Side-chain preferences of a minibinder against a DUF1934 protein

The target is a DUF1934 domain-containing protein from Paenibacillus.

Target sequence: MPDRMQVSVTLESKQGSETTRHQYPGEWFRKDRSVYLRYKEGQDAEAVRTIIRCRPDELLITRRGAVESDQLFVRDGGRQPGSYRSPYTSFQMETDTKKLSVRAGRGRDDSDMAPPFTIEWKYEIWVNGEISGRFHNRLHIAEAGQAEAEA

Starting binder sequence: MIREEVEGFVKRIKETLKRKYRNGQISAEGVEEALEEIEEILKGGDIREVKKKLLRLLFKHAFS

Here is the predicted structure of the unmutated complex.
Amino acid sequence: MPDRMQVSVTLESKQGSETTRHQYPGEWFRKDRSVYLRYKEGQDAEAVRTIIRCRPDELLITRRGAVESDQLFVRDGGRQPGSYRSPYTSFQMETDTKKLSVRAGRGRDDSDMAPPFTIEWKYEIWVNGEISGRFHNRLHIAEAGQAEAEA
Amino acid sequence: MIREEVEGFVKRIKETLKRKYRNGQISAEGVEEALEEIEEILKGGDIREVKKKLLRLLFKHAFS
């Protein structure tokens, strides 16, 4: 299994009755017992670069550029500290993870997190002791297809 | 000031909507609905509640 490959990153997000789906070209690699996913959305001054560090029981999601935030999701870890930063507003926020699971495709071991695989997590955002949002996400990771290989 | 903080949240939401629209991540109708929601929130008389609602709206669009 290679330690690095180009991937397609598909993010499905559900909030209440609303569902969004976005797909990004990205990169998957292993480092120091972790799996990393890296992708970019937008371009120029509006670009947001995302890095996700994946471990069996946690995700660390870091965004930089037009959005700057740090979120830690820990299965059964209660509320975890995080931040949102912008030129106009900055605040501390906490994430309380209600579900975090990884499912491998093609009969692979779920703990390997090798493409194809899916990460599903459900969480609440807390600010100043109050819930400020509830999210249910699925992240599908697959080897880059023919369209991305041509790009 | 609390007023300046509210203006900061509104500006950030609008910039987030603009970015998502340009990136094809929200429709023109979705932007219009969010802008109307901002205006309804701003009609509230309780500044603390206005800030909480704006924050929720910001996160809805920033983390989706």
């Amino acid at each position: 299994m290679p330690d690095r490959m180009q991937v397609s990153v598909t993010l499905e997000s559900k909030q209440g009755s609303e569902t969004t789906r976005h797909q990004y070209p990205g990169e998957w690699f292993r480092k120091d017992r972790s799996v990393y996913l890296r992708y970019k959305e937008g371009q120029d001054a509006e670009a947001v670069r995302t890095i996700i560090r994946c471990r069996p029981d946690e995700l660390l999601i870091t965004r930089r550029g037009a959005v700057e935030s740090d979120q830690l999701f820990v299965r059964d870890g209660g509320r975890q500290p995080g931040s949102y930063r912008s030129p106009y507003t900055s605040f501390q926020m906490e994430t309380d993870t209600k579900k975090l699971s990884v499912r491998a495709g093609r009969g692979r071991d779920d703990s390997d997190m090798a493409p194809p695989f899916t990460i599903e997590w459900k969480y609440e955002i807390w600010v100043n002791g109050e819930i400020s949002g509830r999210f249910h996400n699925r992240l599908h990771i697959a080897e880059a297809g023919q369209a991305e290989a041509e790009a | 000031m609390i007023r300046e903080e509210v203006e900061g949240f509104v500006k950030r939401i609008k910039e987030t909507l603009k970015r998502k629209y340009r990136n094809g991540q929200i429709s023109a109708e979705g932007v219009e609905e969010a802008l109307e929601e901002i205006e309804e929130i701003l009609k509230g008389g309780d500044i603390r509640e206005v800030k909480k609602k704006l924050l929720r709206l910001l996160f809805k669009h920033a983390f989706s």

All structures and effects described here are computed rather than measured, with each outcome drawn from a comparison of predicted interfaces.

The first variant carries tyrosine in place of Arg19, in the binder's first helix, and its predicted binding is worse than that of the starting design, which remains the template. Arg19 forms a salt bridge with target Glu41 and lies against target Glu46 and Val48. The variant cannot be placed reliably on the target, so its contacts are unknown, but a rigid, neutral ring plausibly suits this acidic patch less than a flexible, positive chain.

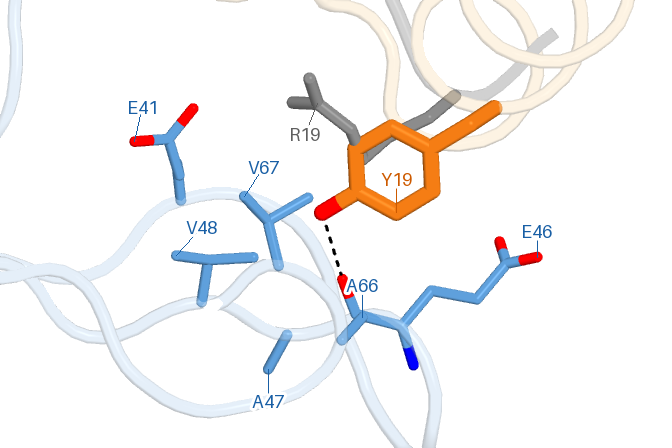
Tyrosine in place of binder Arg19, with the old side chain gray, the new one orange and target residues, including Glu41, Glu46 and Val48, blue. Only one of the repeated predictions is pictured each time, with dashes for its possible hydrogen bonds; the description keeps to bonds found in a majority of the models.

Lysine in place of Arg12, also in the first helix, is expected to make the binder neither tighter nor looser, and the template is kept. Both residues hydrogen-bond to the backbone of target Ala66 and touch target Ser86. Lysine gives up arginine's hydrogen bond and packing with target Tyr84 and meets target Tyr88 instead, which suggests an even trade or contacts of little net value.

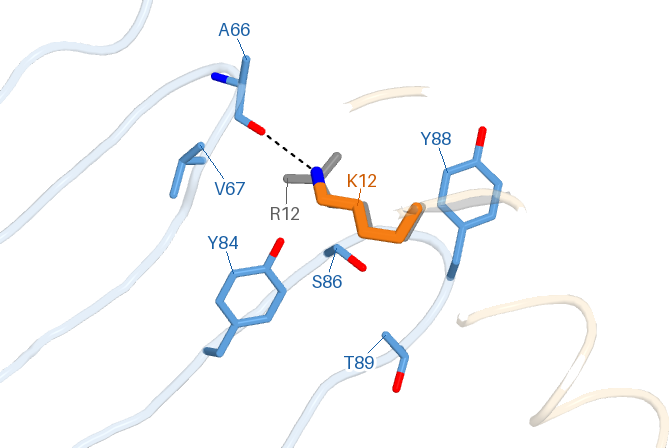
Lysine in place of binder Arg12, beside target Ala66, Tyr84, Ser86 and Tyr88.

Our model suggests that tyrosine in place of Phe59, in the binder's third helix, hinders recognition of the target, and the mutation is set aside. Phe59 sits in a largely hydrophobic pocket formed by target Phe91, Met93, Ile125, Val127 and Ser132. No dependable arrangement emerges for the variant; the added hydroxyl may crowd the pocket or be buried without a partner.

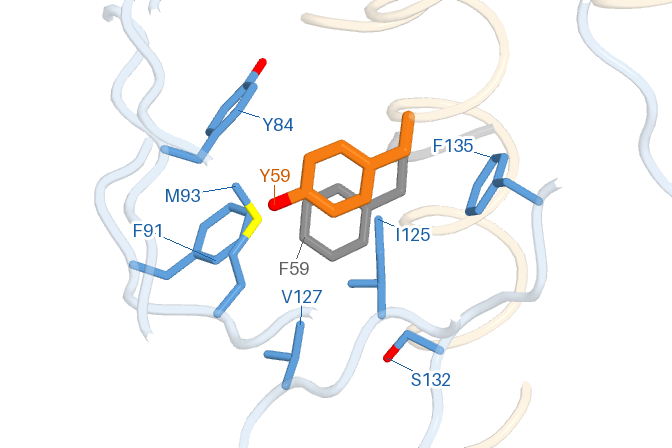
Tyrosine in place of binder Phe59, among target Phe91, Met93, Ile125, Val127 and Ser132.

According to the prediction, the variant with isoleucine in place of Phe59 binds far better than the template, and it becomes the new template. Isoleucine keeps target Phe91, Ile125 and Ser132 as neighbours, leaves Met93 and Val127, and reaches Phe135. Nearby, binder Arg56 gains a salt bridge with target Glu130. A compact, branched side chain may fit the pocket better than a flat ring and let the helix settle against the target's strands.

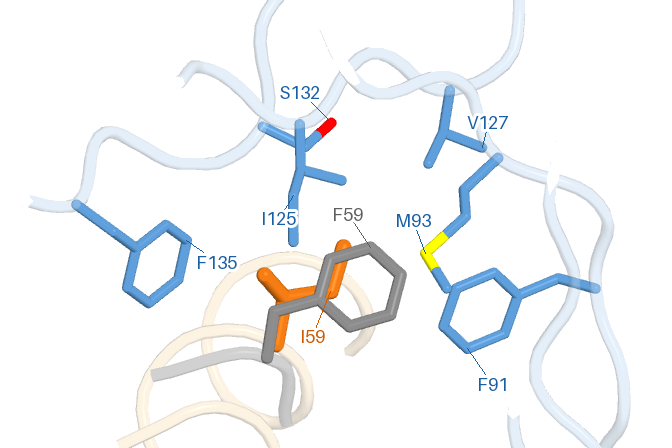
Isoleucine in place of binder Phe59, among target Phe91, Ile125, Ser132 and Phe135.

With alanine in place of Glu15, in the binder's first helix, predicted binding is essentially unaffected, and the template stands. In this background, both side chains only graze target Tyr88. Binder Arg12 loses its hydrogen bonds to target Ala66 and Tyr84, and binder Arg19 parts from target Glu46, without evident cost.

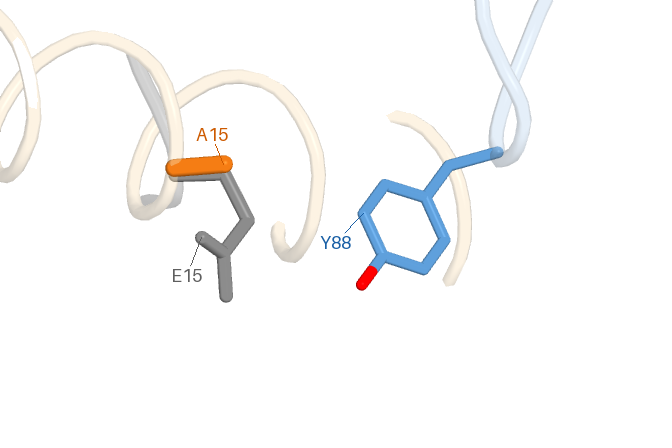
Alanine in place of binder Glu15, next to target Tyr88.

Isoleucine in place of Leu55, in the third helix, likely leaves the modelled binder about as tight as the template, and is not adopted. Leucine touches target Phe91 and Val127, whereas isoleucine retains only Val127, and binder Ile59 loses target Ser132. Gains elsewhere may compensate, as binder Phe9 meets target Phe91 and binder Glu15 hydrogen-bonds to target Tyr88.

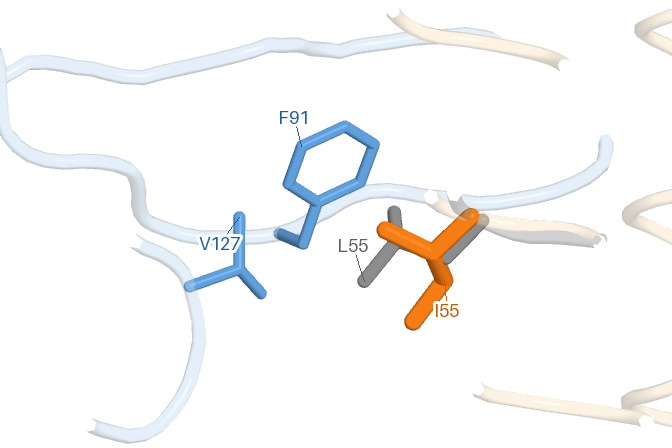
Isoleucine in place of binder Leu55, beside target Phe91 and Val127.

Our model suggests that leucine in place of Gly8, in the binder's first helix, has no appreciable effect on recognition, so glycine stays. Leucine rests against target Tyr88, which glycine scarcely reaches. Packing is lost, however, between binder Arg12 and target Tyr84 and between binder Ile59 and target Ser132, which may offset the added hydrophobic contact.

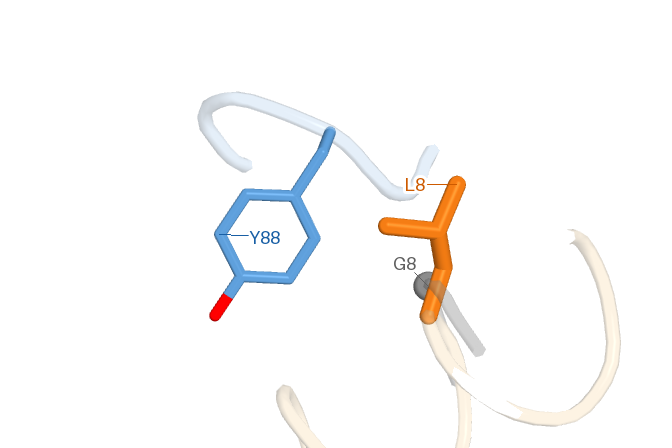
Leucine in place of binder Gly8, next to target Tyr88.

The variant with glutamine in place of binder Ile59 is predicted to bind far worse than the template, and is dropped. Isoleucine nestles among target Phe91, Ile125, Ser132 and Phe135, whereas the variant has no trustworthy bound structure. A polar amide would probably have to shed water here with little hydrogen bonding in return.

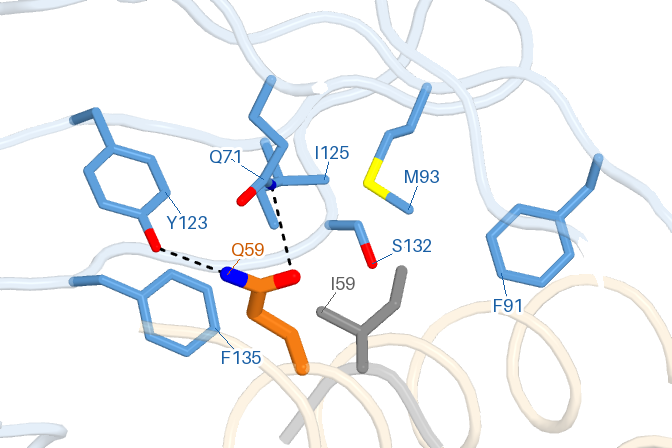
Glutamine in place of binder Ile59, among target Phe91, Ile125, Ser132 and Phe135.

With glycine in place of Leu58, in the binder's third helix, computed binding is far worse, and leucine is retained. Leu58 leans on target Tyr84, while glycine makes no lasting contact. Binder Phe9 also leaves target Thr89, and binder Arg12 loses its hydrogen bonds to target Ala66 and Tyr84. The penalty may reflect both the missing hydrophobic surface and glycine's tendency to destabilize helices.

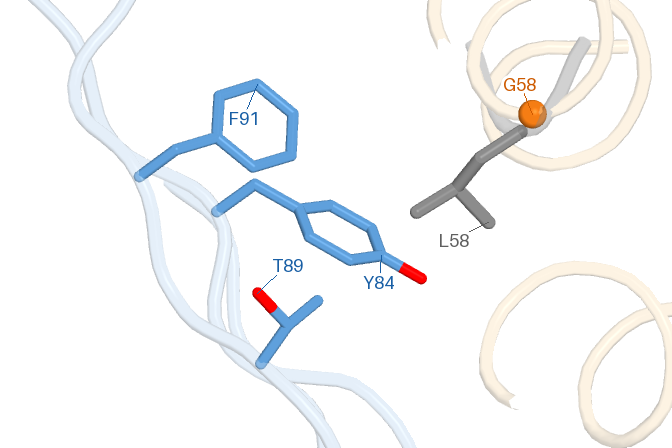
Glycine in place of binder Leu58, near target Tyr84, Thr89 and Phe91.

Tyrosine in place of Phe9, in the first helix, is expected to give neither a tighter nor a looser binder, leaving the template unchanged. Either ring lies against target Thr89, so the hydroxyl appears to be tolerated. Binder Arg12, Leu58 and Phe63 lose contacts with target Ala66, Tyr84 and Ser69, respectively, with no clear consequence.

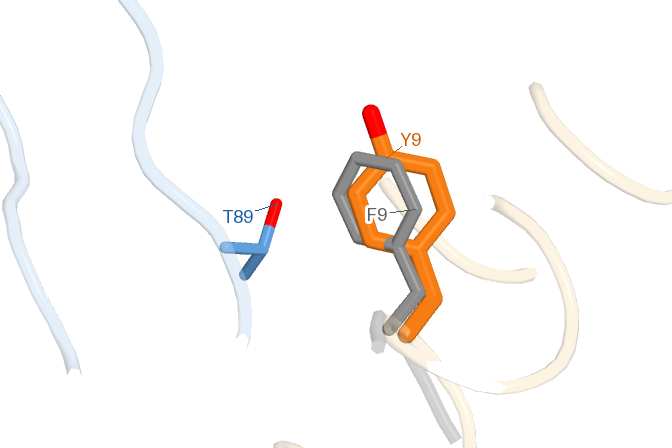
Tyrosine in place of binder Phe9, next to target Thr89.

Our model suggests that tyrosine in place of Arg56, in the binder's third helix, greatly hinders recognition, and the mutation is not kept. Arginine pairs with target Glu130 and touches target Ser132. Tyrosine lies on target Ser132 and Gly133 but cannot form the salt bridge, a likely cause of the decline. The effect may spread, since binder Phe9 loses target Thr89 and binder Arg12 loses its hydrogen bonds to target Ala66 and Tyr84.

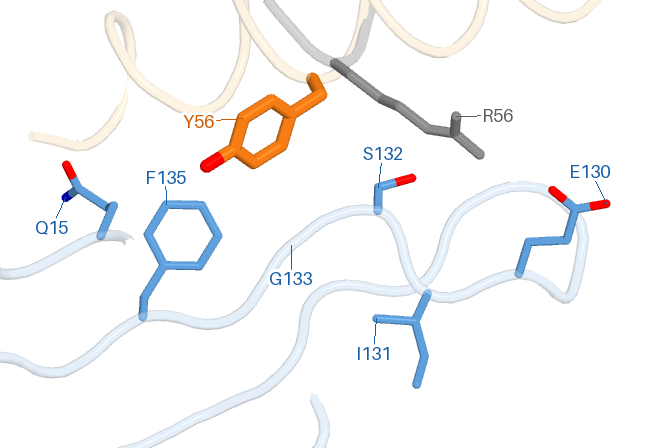
Tyrosine in place of binder Arg56, beside target Glu130, Ser132 and Gly133.

According to the prediction, the variant with leucine in place of binder Phe9 binds better than the template, and Leu9 is carried forward with Ile59. Leucine touches target Thr89 just as phenylalanine does, so the contacts do not explain the gain. A smaller, helix-favoring side chain may simply be easier to accommodate than either aromatic ring.

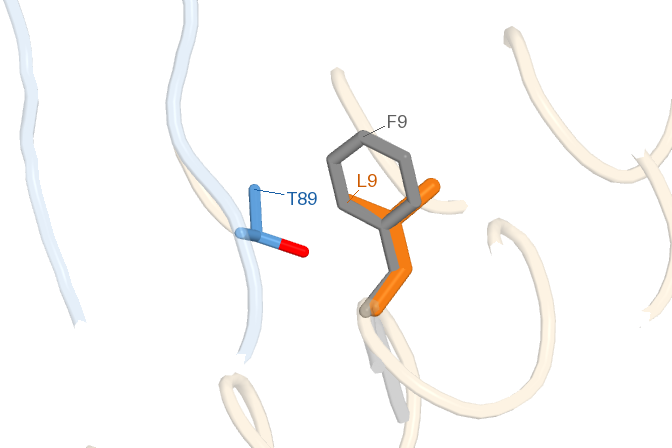
Leucine in place of binder Phe9, next to target Thr89.

With leucine in place of binder Ile59, predicted binding is worse, and the template keeps isoleucine. Leucine preserves contact with target Phe91, Ile125 and Ser132 but misses Phe135. Binder Leu58 gains target Phe91, while binder Ala62 parts from target Tyr84. Because the two residues are isomers, the pocket appears to discriminate by shape as well as by hydrophobicity.

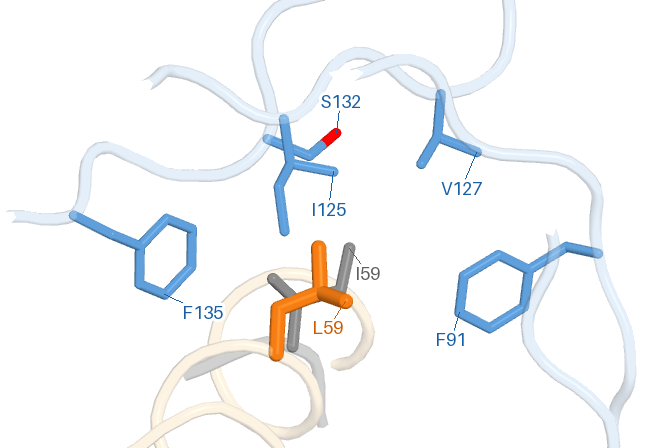
Leucine in place of binder Ile59, among target Phe91, Ile125, Ser132 and Phe135.

Lysine in place of binder Arg19 likely leaves the computed affinity about where it is, and arginine stays. In this template Arg19 lies along target Glu46 and Val48, whereas lysine sits near the like charge of target Arg63. Binder Gln25 gains a hydrogen bond to target His22, and binder Arg12 loses its bond to target Tyr84. These changes may roughly cancel.

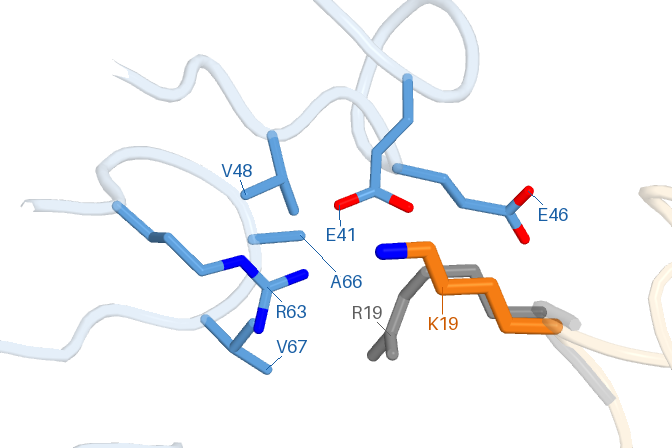
Lysine in place of binder Arg19, near target Glu46, Val48 and Arg63.

Our model suggests that glycine in place of binder Ile59 severely hinders recognition, and the template is unchanged. The variant's position on the target is uncertain. Removing the side chain presumably empties the space between target Phe91, Ile125 and Phe135, and may also loosen the third helix.

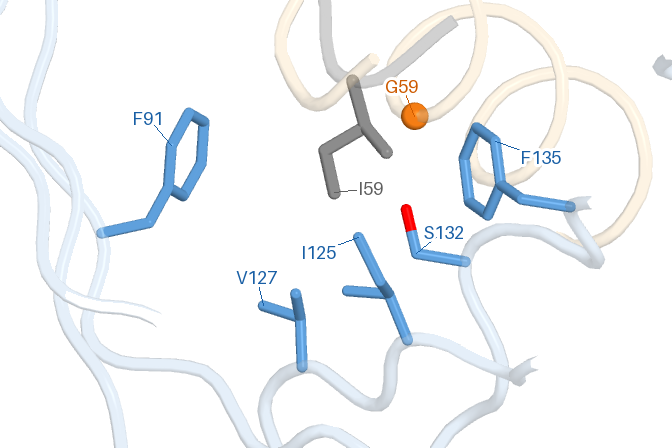
Glycine in place of binder Ile59, among target Phe91, Ile125, Val127 and Phe135.

The variant with lysine in place of binder Ile59 is predicted to bind far worse than the template, and is discarded. No reliable complex is obtained from which to read new contacts. Although lysine has a long aliphatic stem, its charged tip would probably be costly to bury among the hydrophobic target residues that surround isoleucine.

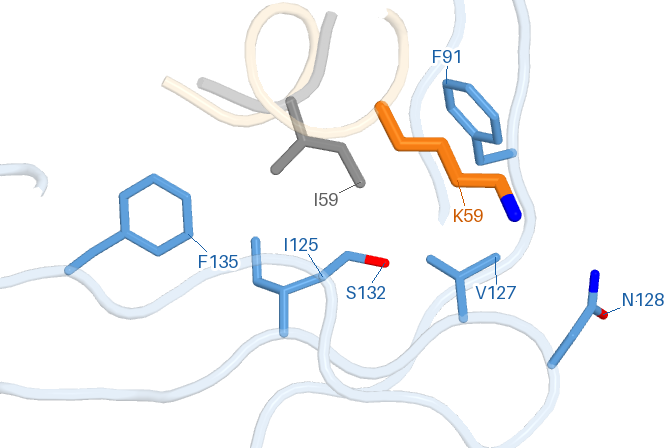
Lysine in place of binder Ile59, among target Phe91, Ile125, Asn128 and Phe135.

With alanine in place of binder Ile59, modelled binding is far worse, so isoleucine remains. Here too the binding geometry is unresolved. Alanine is nonpolar and favors helices, which suggests that these properties are insufficient without the bulk to reach target Phe91, Ile125 and Phe135.

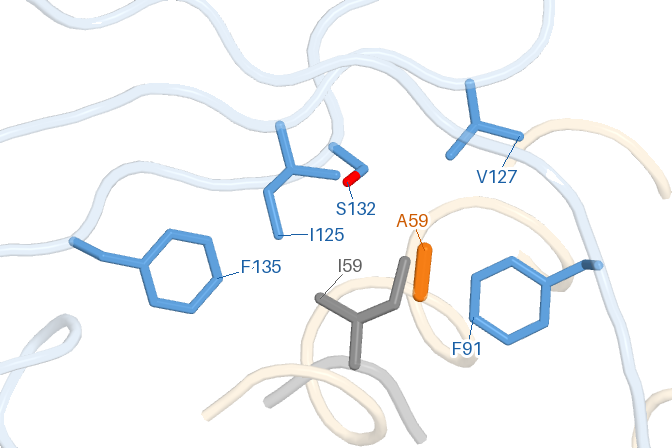
Alanine in place of binder Ile59, among target Phe91, Ile125, Ser132 and Phe135.

Alanine in place of Arg12, in the first helix, is expected to make the binder tighter, and this variant becomes the template. Arginine hydrogen-bonds to target Tyr84 and lies across Tyr84, Ser86, Tyr88 and Thr89, all of which alanine only brushes. Binder Leu9, Arg19 and Ala62 also lose their packing with target Thr89, Glu46 and Tyr84, respectively. The contacts therefore do not account for the improvement. One possibility is that confining a long, charged side chain here, whether arginine or lysine, costs more than its interactions return.

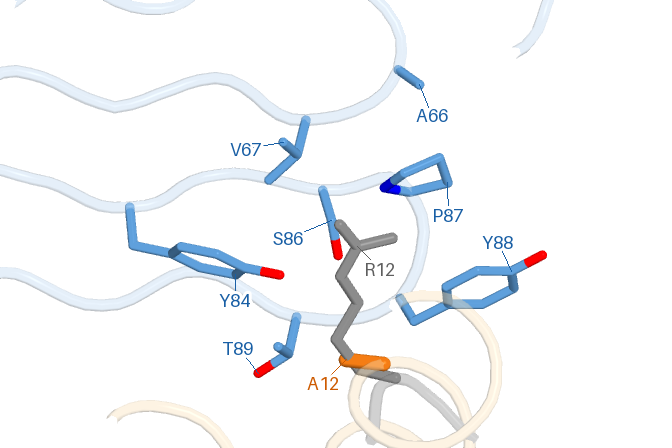
Alanine in place of binder Arg12, beside target Tyr84, Ser86, Tyr88 and Thr89.

Our model suggests that valine in place of Ala62, in the binder's third helix, leaves recognition much the same, and it is not adopted. Both residues hydrogen-bond to target Arg63 through the binder backbone. Valine adds contact with target Tyr84 as binder Phe63 loses it, and binder Arg19 regains target Glu46 as binder Ile59 leaves target Ser132. The extra bulk seems merely to redistribute the packing.

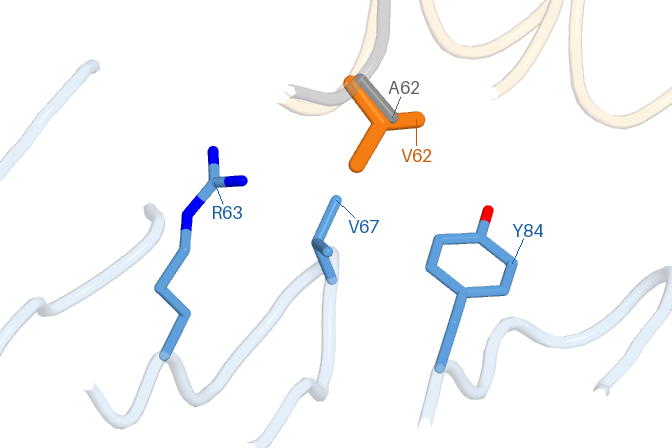
Valine in place of binder Ala62, near target Arg63, Val67 and Tyr84.

The best design overall carries leucine in place of Phe9, alanine in place of Arg12 and isoleucine in place of Phe59. Its interface is modelled with confidence, and it is predicted to bind far better than the starting design.

Final binder sequence: MIREEVEGLVKAIKETLKRKYRNGQISAEGVEEALEEIEEILKGGDIREVKKKLLRLLIKHAFS

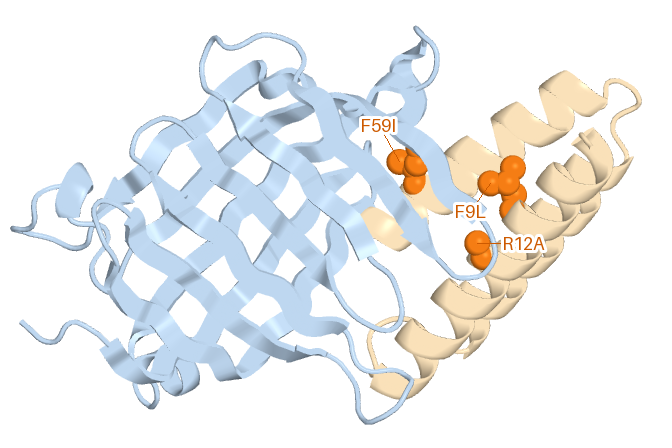
The whole final complex, with the target pale blue, the binder pale orange and the side chains that differ from the start shown as orange spheres.

Taken together, the predictions favor a binder anchored to the target's strands by its third helix. Binder position 59 is best served by isoleucine, seated against target Phe91, Ile125 and Phe135. Leucine and the aromatic residues tried fare worse, and glutamine, lysine, alanine and glycine all fall far short. A hydrophobic side chain at position 58, against target Tyr84, and a positive one at position 56, facing target Glu130, also appear important, although each inference rests on a single replacement. Binder Phe63 among target Tyr84, Met93, Ile125 and Phe135, and salt bridges from binder Arg22, Lys52 and Lys60 to target Glu46, Glu130 and Glu18, respectively, feature in the modelled interface but are not tested by mutation.

In the binder's first helix, the predictions favor modest side chains facing the target around Tyr88 and Thr89, with leucine at position 9 and alanine at position 12, and a flexible, positive residue at position 19. Binder positions 8, 15, 55 and 62 tolerate the alternatives tried without benefit. What the predictions chiefly disfavor is putting polarity, charge, a ring or a void at position 59, stripping the side chain from position 58, and exchanging arginine for tyrosine beside the target's glutamates.